The target is the addiction module antidote protein, HigA family, from Yersiniaceae.

Target sequence: MSVQHPGEVIQAAVEASGLTLRQVGEKVGISHATLSRLINKKAQLTAEAAVKLGGFCNETPLALLSIQNRYDLAQIMGDDAQI

Starting antibody Fv, with each chain numbered straight through from its first residue: VH: QVQLQESGPGLVKPSETLSLTCTVSGGSSSINGQRWGWIRQPPGKGLEWIGSIFGKRFTDYNPSLKSRVTISVDTSKNQFSLKMNSMTAADTAVYYCARIQRASSNVFDDNGGPYFDYWGQGTLVTVSS VL: QSALTQPPSVSGAPGQRVAISCTGSSADIEDYTAIHWYQQLPRTAPKLLIYGNNKRPSGVPDRFSGSQSGTSASLVITGLQPEDEADYFCQSLDFKLDLWVFGTGTKVTVL

The predicted pose of the binder on its target:
């Protein structure tokens, strides 16, 4: 499956930043536990989280939410969706 | 191969502001996609971390310097900069810029703490009347 | 205050083994990340020598090795060569203080 989860974008930014998840959480205002769940694809990206993470990920909040929306649609529609 | 080069004045008067720029070349990554830092070394002494930046606004500063330090990025010039206010003779040092990397690709590995993989050549800043 | 303590100097003849210690001031080992090492040749910038306690970047000879136990780390140089005469610094991050910490530095002299 090639449909990306926003957790993959977040993980790449954390890796590139050289910060720990705790440090990232403090800087963006999201708990370490929430970041862990997003990276592990165990939580949905909310609009509030997208606003907090956008700058850190070098993405607009809307771009991050679009990734979440495409992921959600692919899970419901099955893998043949042209998303 | 990433290369870093410091530029700025070698002499600053007491109470004035130091302004240094680090030009980044030889990489494939946007400067926003990496973490960058400033370190200084007084002559004949050890190294002191000044601060770092990731992206345009995710900064960290050494608490002892935080009140007078600003680090910023200019993506159009592929540069990041250090501004340090209220310079004194104690601030005379070689100033280095460096790239910051993570020791482990596993973001859950707390032992993957940060280090400086590429350094600029350094620029001596003397604070003297 | 968080600090990494190193001996001020060590020396050895060519071909010998020298070791440089790097010891944290905190008793809580969870206060520090992995230890990294830098070599600073006279009048030059520091250069990464060892990262992640024991990993060598490309281009660093295998006579340089690192290890870590508790709040203490060691850099070992085997087969000491004249070009190894330099200052060596360890570095870590203190989690409790969010503070980048450099070691006090060790001058290696080749006799």

Everything said here about structure or binding comes from a structure prediction model; none of it has been measured in a laboratory.

The first round makes three changes: heavy F to Y at position 58, heavy S to D at position 105 and light L to I at position 93. Logged as a set, their predicted affinity for the target: worsened. In the starting design, F58 in CDR-H2 lies against target G55 and F56, S105 in CDR-H3 just reaches target E15, and L93 in CDR-L3 grazes target Q23. The model finds no dependable placement for the variant, so its new contacts can't be read. One possible cost is D105, which would put a negative charge near the negative E15, but the three changes can't be separated. The starting design remains the working design.

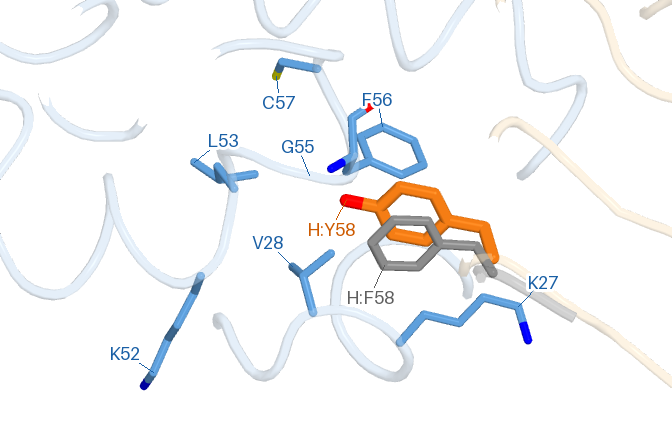
Close-up of heavy F58Y laid onto the earlier design's pose, with the old side chain gray, the new one orange and target residues, including K27, G55 and F56, blue. Each close-up shows one of several predicted models, with close polar atoms joined by dashes; a bond that most other predictions lack is treated as absent in the text.

Next come heavy F to Q at position 54 and light D to Q at position 98. The pair, compared with the working design, is predicted to reduce affinity for the target. F54, in CDR-H2, sits against target A16, S17 and F56, while D98, in CDR-L3, forms a salt bridge with target R22 despite having the like-charged E26 nearby. Again the variant has no reliable pose. Q is neither aromatic nor charged, so it probably replaces neither the ring at 54 nor the charge at 98, though which loss matters more is unknown. The working design is unchanged.

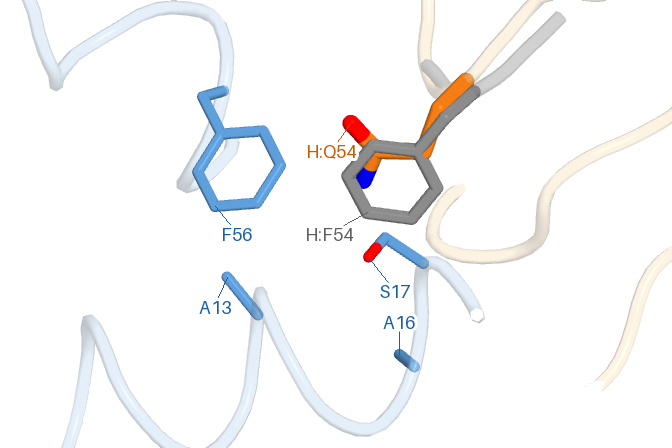
Close-up of heavy F54Q with target residues A13, A16, S17 and F56.

This round pairs heavy R to Y at position 57 with heavy F to V at position 108. Predicted binding strength for the double variant seems lower than for the working design. R57, in CDR-H2, only brushes target G55. F108, in CDR-H3, has much more to do, lying across target L21, S36, I39 and N40. The model can't place the variant with confidence. V is shorter than F and branches right beside the backbone, so it may cover that patch poorly, but R57Y could also contribute. The starting design is still the one to beat.

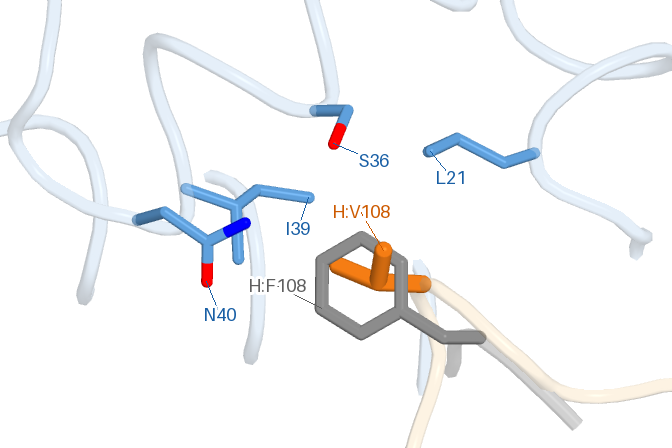
Close-up of heavy F108V with target residues L21, S36, I39 and N40.

Now heavy N to I at position 32 is combined with light F to T at position 95. One would expect this variant, going by the model, to bind the target more tightly than the working design. N32, in CDR-H1, has no lasting target contact; I32 settles against target N58. In CDR-L3, F95 touches target T20 and its backbone hydrogen-bonds to R22. T95 gives up the T20 contact but keeps the backbone bond. The new contact from I32 may be what helps, although the two changes aren't tested apart. Both are carried forward into a new working design.

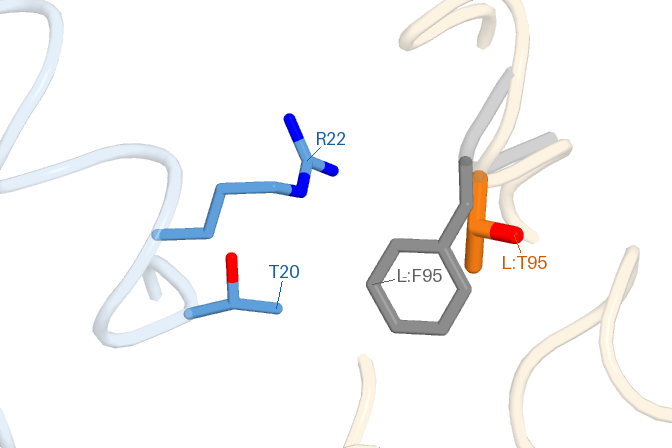
Close-up of light F95T with target residues T20 and R22.

Three changes follow: heavy K to R at position 56, heavy P to A at position 114 and light L to A at position 99. Given all three, the model would expect binding that is improved. Their own contacts hardly move. R56, in CDR-H2, gains a marginal touch on target N58, position 114 in CDR-H3 stays at the edge of target G18, and position 99 in CDR-L3 meets nothing before or after. The visible difference is at heavy D110, also in CDR-H3, which now rests against target T20 while its side chain hydrogen-bonds to the backbone of L21. Replacing the rigid P114 may let the loop adjust, but that is only an inference. All three changes join the working design.

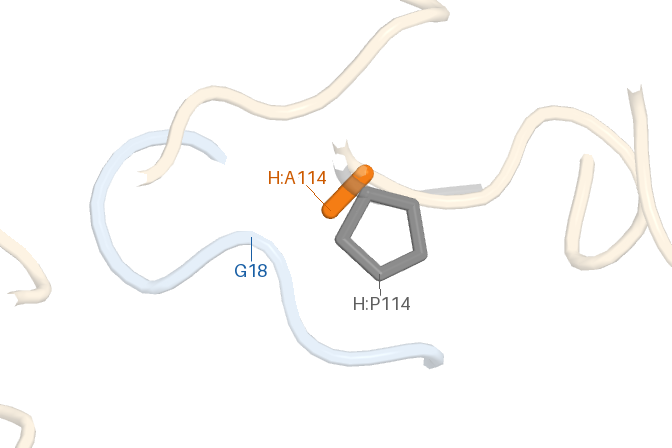
Close-up of heavy P114A with target residue G18.

The next round takes heavy Q to A at position 34 and heavy F to L at position 108. The combination is likely an improvement, by the model's prediction. Position 34, in CDR-H1, skims target A16 with either residue. At 108, L keeps the contacts with target S36 and I39 but loses those with L21 and N40. Fewer contacts alongside better predicted binding is a result the contact list doesn't explain. It does suggest that a full aromatic ring isn't required at 108. Both changes are kept.

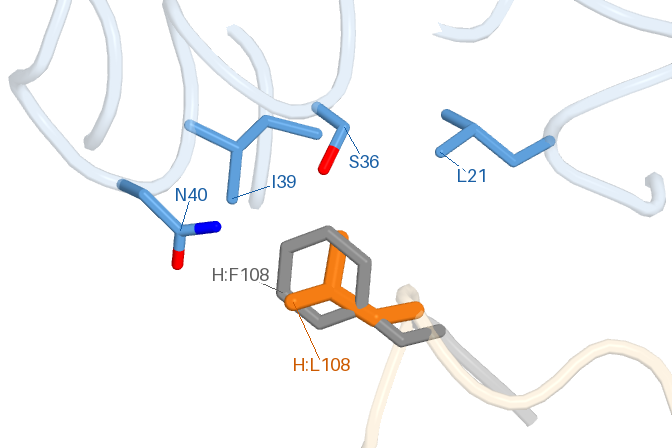
Close-up of heavy F108L with target residues L21, S36, I39 and N40.

Heavy F to W at position 58 and heavy S to T at position 105 are tried together. Logged as a pair, their predicted affinity for the target: maintained. In the working design F58 reaches target K27 as well as G55 and F56, and W58 holds all three while adding V28. T105 stays only just within reach of E15, as S105 was. The larger ring evidently fits, but the extra contact brings no predicted gain. The working design keeps F58 and S105.

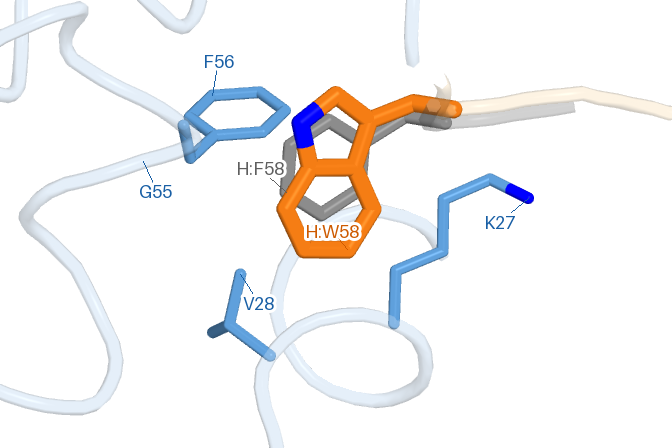
Close-up of heavy F58W with target residues K27, V28, G55 and F56.

This round combines heavy L to I at position 108 with light D to P at position 98. The pair, compared with the working design, is predicted to reduce affinity for the target by a large margin. I108 still lies on S36 and I39, just as L108 does. D98 has more to lose: its salt bridge with R22 and its contact with Q23 both go, and P98 has no steady contact. Elsewhere, heavy V107 lets go of Q11 and I39, and D110 lets go of T20, while I32 regains N58 and the R102 side chain bonds to the backbone of V14. Losing the charge opposite R22 is a plausible cause, but the change at 108 isn't ruled out. Neither change is kept.

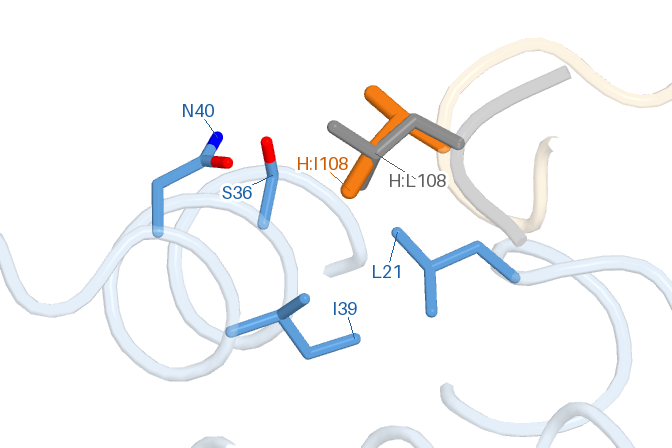
Close-up of heavy L108I with target residues L21, S36, I39 and N40.

Heavy F to W at position 54 is joined by heavy R to N at position 56. Predicted binding strength for this variant seems lower than for the working design. That is surprising from the contacts alone, because W54 keeps A16, S17 and F56, adds A13, and gains a side-chain hydrogen bond to the backbone of F56. N56 merely gives up R56's faint touch on N58. The contacts don't explain the drop; W may simply be larger than the site prefers. The working design stands.

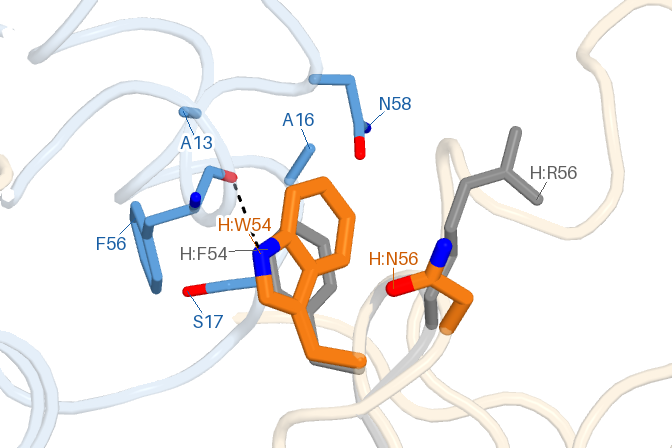
Close-up of heavy F54W and heavy R56N with target residues A13, A16, S17, F56 and N58.

Two acidic residues are introduced next: heavy G to D at position 33 and heavy T to D at position 59. One would expect the variant, on the model's evidence, to bind the target just as tightly as the working design. D33, in CDR-H1, stays as peripheral to A16 as G33 was. D59, in CDR-H2, keeps the backbone hydrogen bond to K27, which doesn't depend on the side chain. The neighboring D60 loses its salt bridge with K27, while R35 picks up contact with G18. Those shifts may roughly cancel. The working design doesn't change.

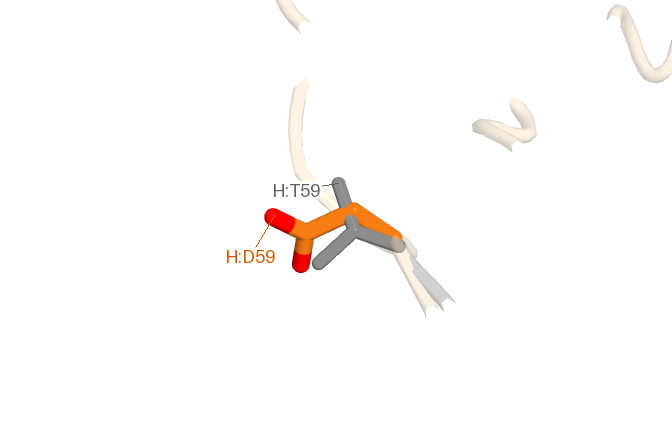
Close-up of heavy T59D, with no target residue close enough to be drawn.

A single change now, heavy R to W at position 35. Given this substitution, the model would expect binding that is greatly diminished. R35, in CDR-H1, lies along target S17 and L19, and its side chain hydrogen-bonds to the backbone of G18. With W there, the model no longer offers a trustworthy pose. W is bulky and lacks R's positive charge, so it probably can't stand in for that bonding. As nothing else changes, the predicted loss belongs to this position. R35 stays.

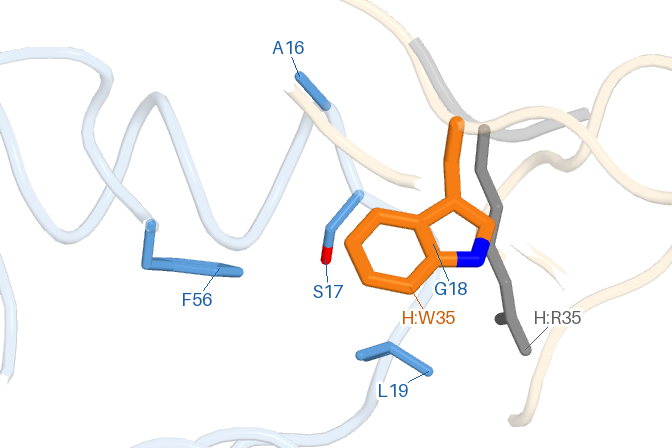
Close-up of heavy R35W with target residues A16, S17, G18, L19 and F56.

Position 54 is tested by itself, heavy F to N. The change is likely a setback, and a large one by the model's estimate. F54 still covers A16, S17 and F56, and the N54 variant can't be placed reliably. N is small and polar, so it likely fills this largely nonpolar contact badly. F54 is retained.

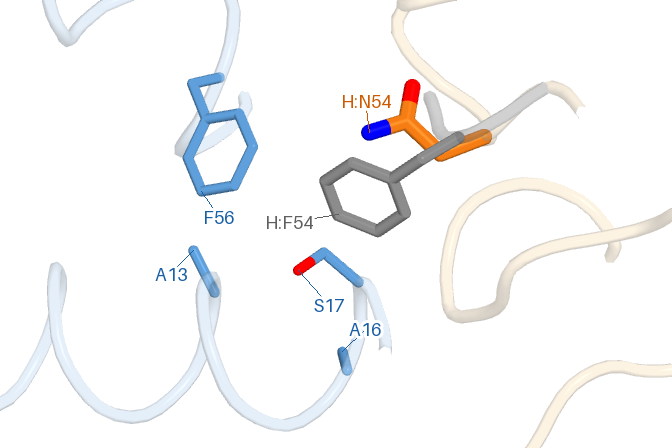
Close-up of heavy F54N laid onto the earlier design's pose, with target residues A13, A16, S17 and F56.

Heavy S to Y at position 105 and light T to D at position 95 come next. Logged together, their predicted affinity for the target: much worsened. On paper D95 looks attractive, since it forms a salt bridge with R22 and has a backbone hydrogen bond to it, and nearby D98 gains a hydrogen bond to Q23. Y105 remains marginal to E15, and D110 loses its side-chain bond to the backbone of R22. That one loss seems too small for the size of the drop, so the contacts leave it unexplained. The working design keeps S105 and T95.

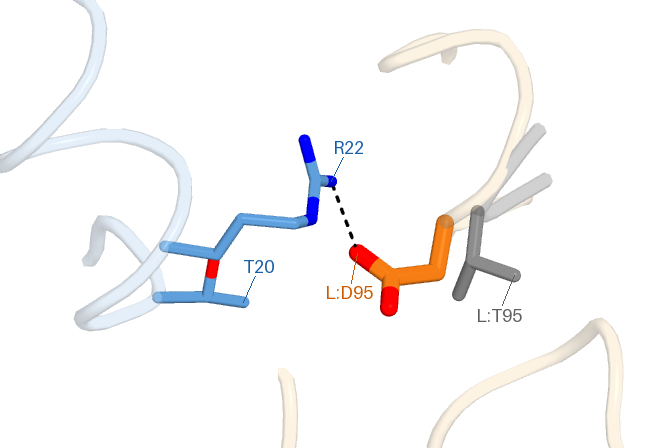
Close-up of light T95D with target residues T20 and R22.

Heavy F to V at position 54 is paired with heavy R to A at position 102. The double variant, compared with the working design, is predicted to reduce affinity for the target severely. F54 has the contacts already described. R102, in CDR-H3, lies against E15 and G18, and its side chain hydrogen-bonds to the backbone of L19. No dependable pose emerges for the variant. A can't make that side-chain bond, and V has no ring, so both changes probably cost something, in unknown proportion. Both original residues stay.

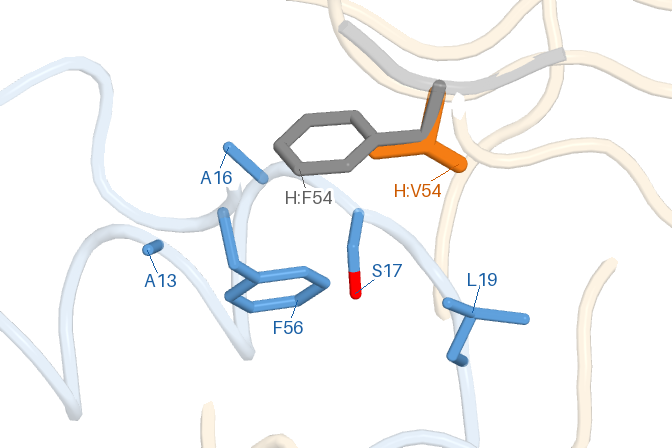
Close-up of heavy F54V laid onto the earlier design's pose, with target residues A13, A16, S17, L19 and F56.

Heavy G to L at position 33 is combined with heavy A to R at position 114. Predicted binding strength for the pair seems far lower than for the working design. Both positions sit at the margin, G33 beside A16 and A114 beside G18, and both receive much larger side chains. The model can't settle the result into a reliable pose. Crowding is a reasonable guess, but the contacts can't show at which position. The working design holds.

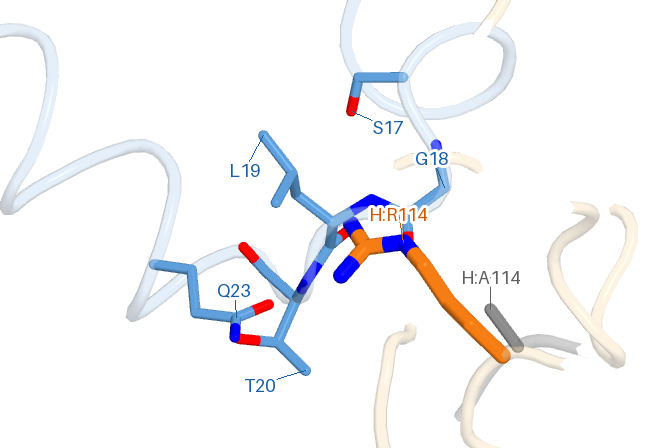
Close-up of heavy A114R laid onto the earlier design's pose, with target residues S17, G18, L19, T20 and Q23.

Heavy D to W at position 110 is another single change. One would expect this variant, according to the model, to bind the target much more weakly than the working design. D110 lies against T20 and L21, and its side chain hydrogen-bonds to the backbone of L21 and R22. The W110 variant has no trustworthy placement. A bulky, uncharged ring probably can't replace a small acid that bonds this way. D110 is kept.

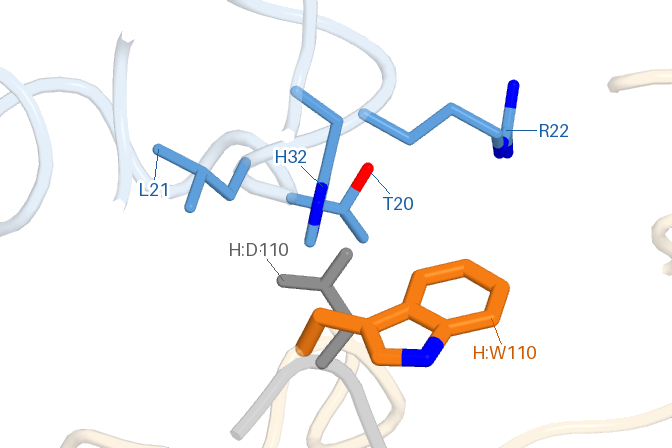
Close-up of heavy D110W laid onto the earlier design's pose, with target residues T20, L21, R22 and H32.

Heavy G to N at position 33 is made alongside heavy G to Q at position 112. Given both, the model would expect binding that is improved. N33 keeps the light touch on A16 and adds another on N58, while position 112, in CDR-H3, has no steady target contact before or after. The small polar side chain at 33 may help through N58, though Q112 could contribute in a way the contacts don't reveal. Both changes enter the working design.

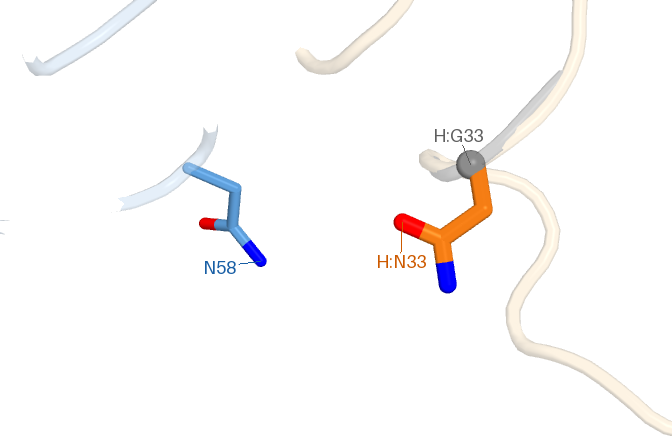
Close-up of heavy G33N with target residue N58.

Light W to E at position 100 is tried alone. The change is likely an improvement, again as a prediction. This CDR-L3 residue has no steady target contact as W or as E, so the contacts give no reason for the gain. E100 is carried forward.

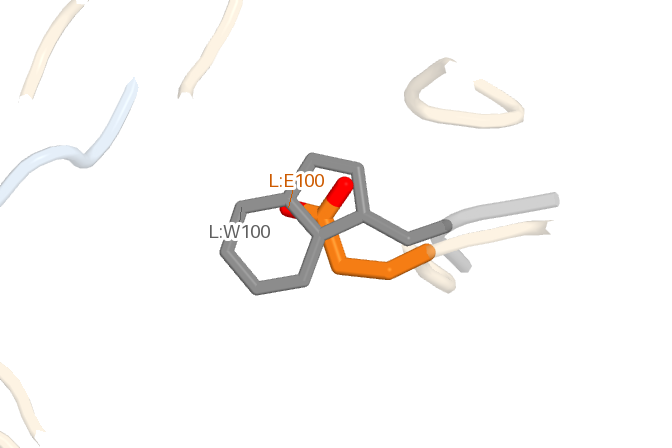
Close-up of light W100E, with no target residue close enough to be drawn.

That variant is the best design overall, and its predicted binding is far better than the starting design's.

Final design: VH: QVQLQESGPGLVKPSETLSLTCTVSGGSSSIINARWGWIRQPPGKGLEWIGSIFGRRFTDYNPSLKSRVTISVDTSKNQFSLKMNSMTAADTAVYYCARIQRASSNVLDDNQGAYFDYWGQGTLVTVSS VL: QSALTQPPSVSGAPGQRVAISCTGSSADIEDYTAIHWYQQLPRTAPKLLIYGNNKRPSGVPDRFSGSQSGTSASLVITGLQPEDEADYFCQSLDTKLDAEVFGTGTKVTVL

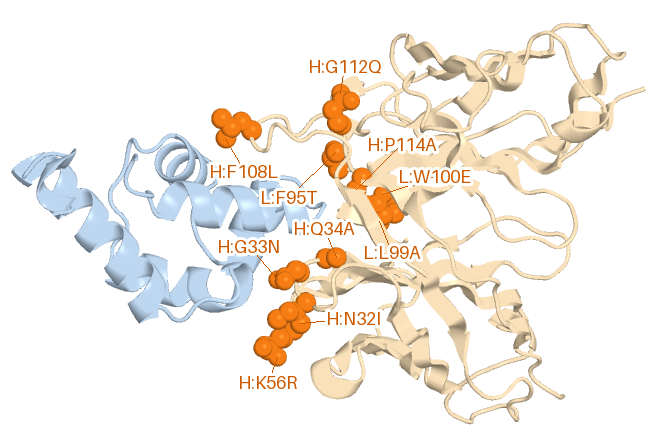
The whole final complex, with the target pale blue, the binder pale orange and the side chains that differ from the start shown as orange spheres.

Taken together, the predictions favor a binder that reaches this target mainly through its heavy chain, around the G18 to T20 loop and the helices beside it. Two positions are supported by single changes. R35 should stay a long, positively charged residue that can bond to the backbone of G18, and D110 a small acid that bonds to the backbone of L21 and R22. R102 appears to play a similar part at L19, though it was only tested together with F54V.

Position 54 wants F. N fails there by itself, and Q, V and even W are predicted to be worse in combination with other changes. Position 58 favors an aromatic residue against K27, G55 and F56: W is level with F, while Y's poorer showing came with two other changes. At 108, L is the best choice seen; V and I did worse, each with a partner that may share the blame. V107, resting on Q11, V14, E15 and I39, was never varied, so its importance is inferred from contacts alone.

At the edges, I32 gives N58 a nonpolar partner, and position 33 seems to accept small polar residues, while L there fared badly alongside A114R. Position 114 is best kept small beside G18. On the light chain, D98 looks worth keeping although E26 is close by, since both replacements came in losing pairs. Above all, avoid trading the bonding side chains at 35 and 110 for bulky rings, and don't assume that more contacts mean better predicted binding: W54 and D95 both added contacts in variants predicted to bind less well.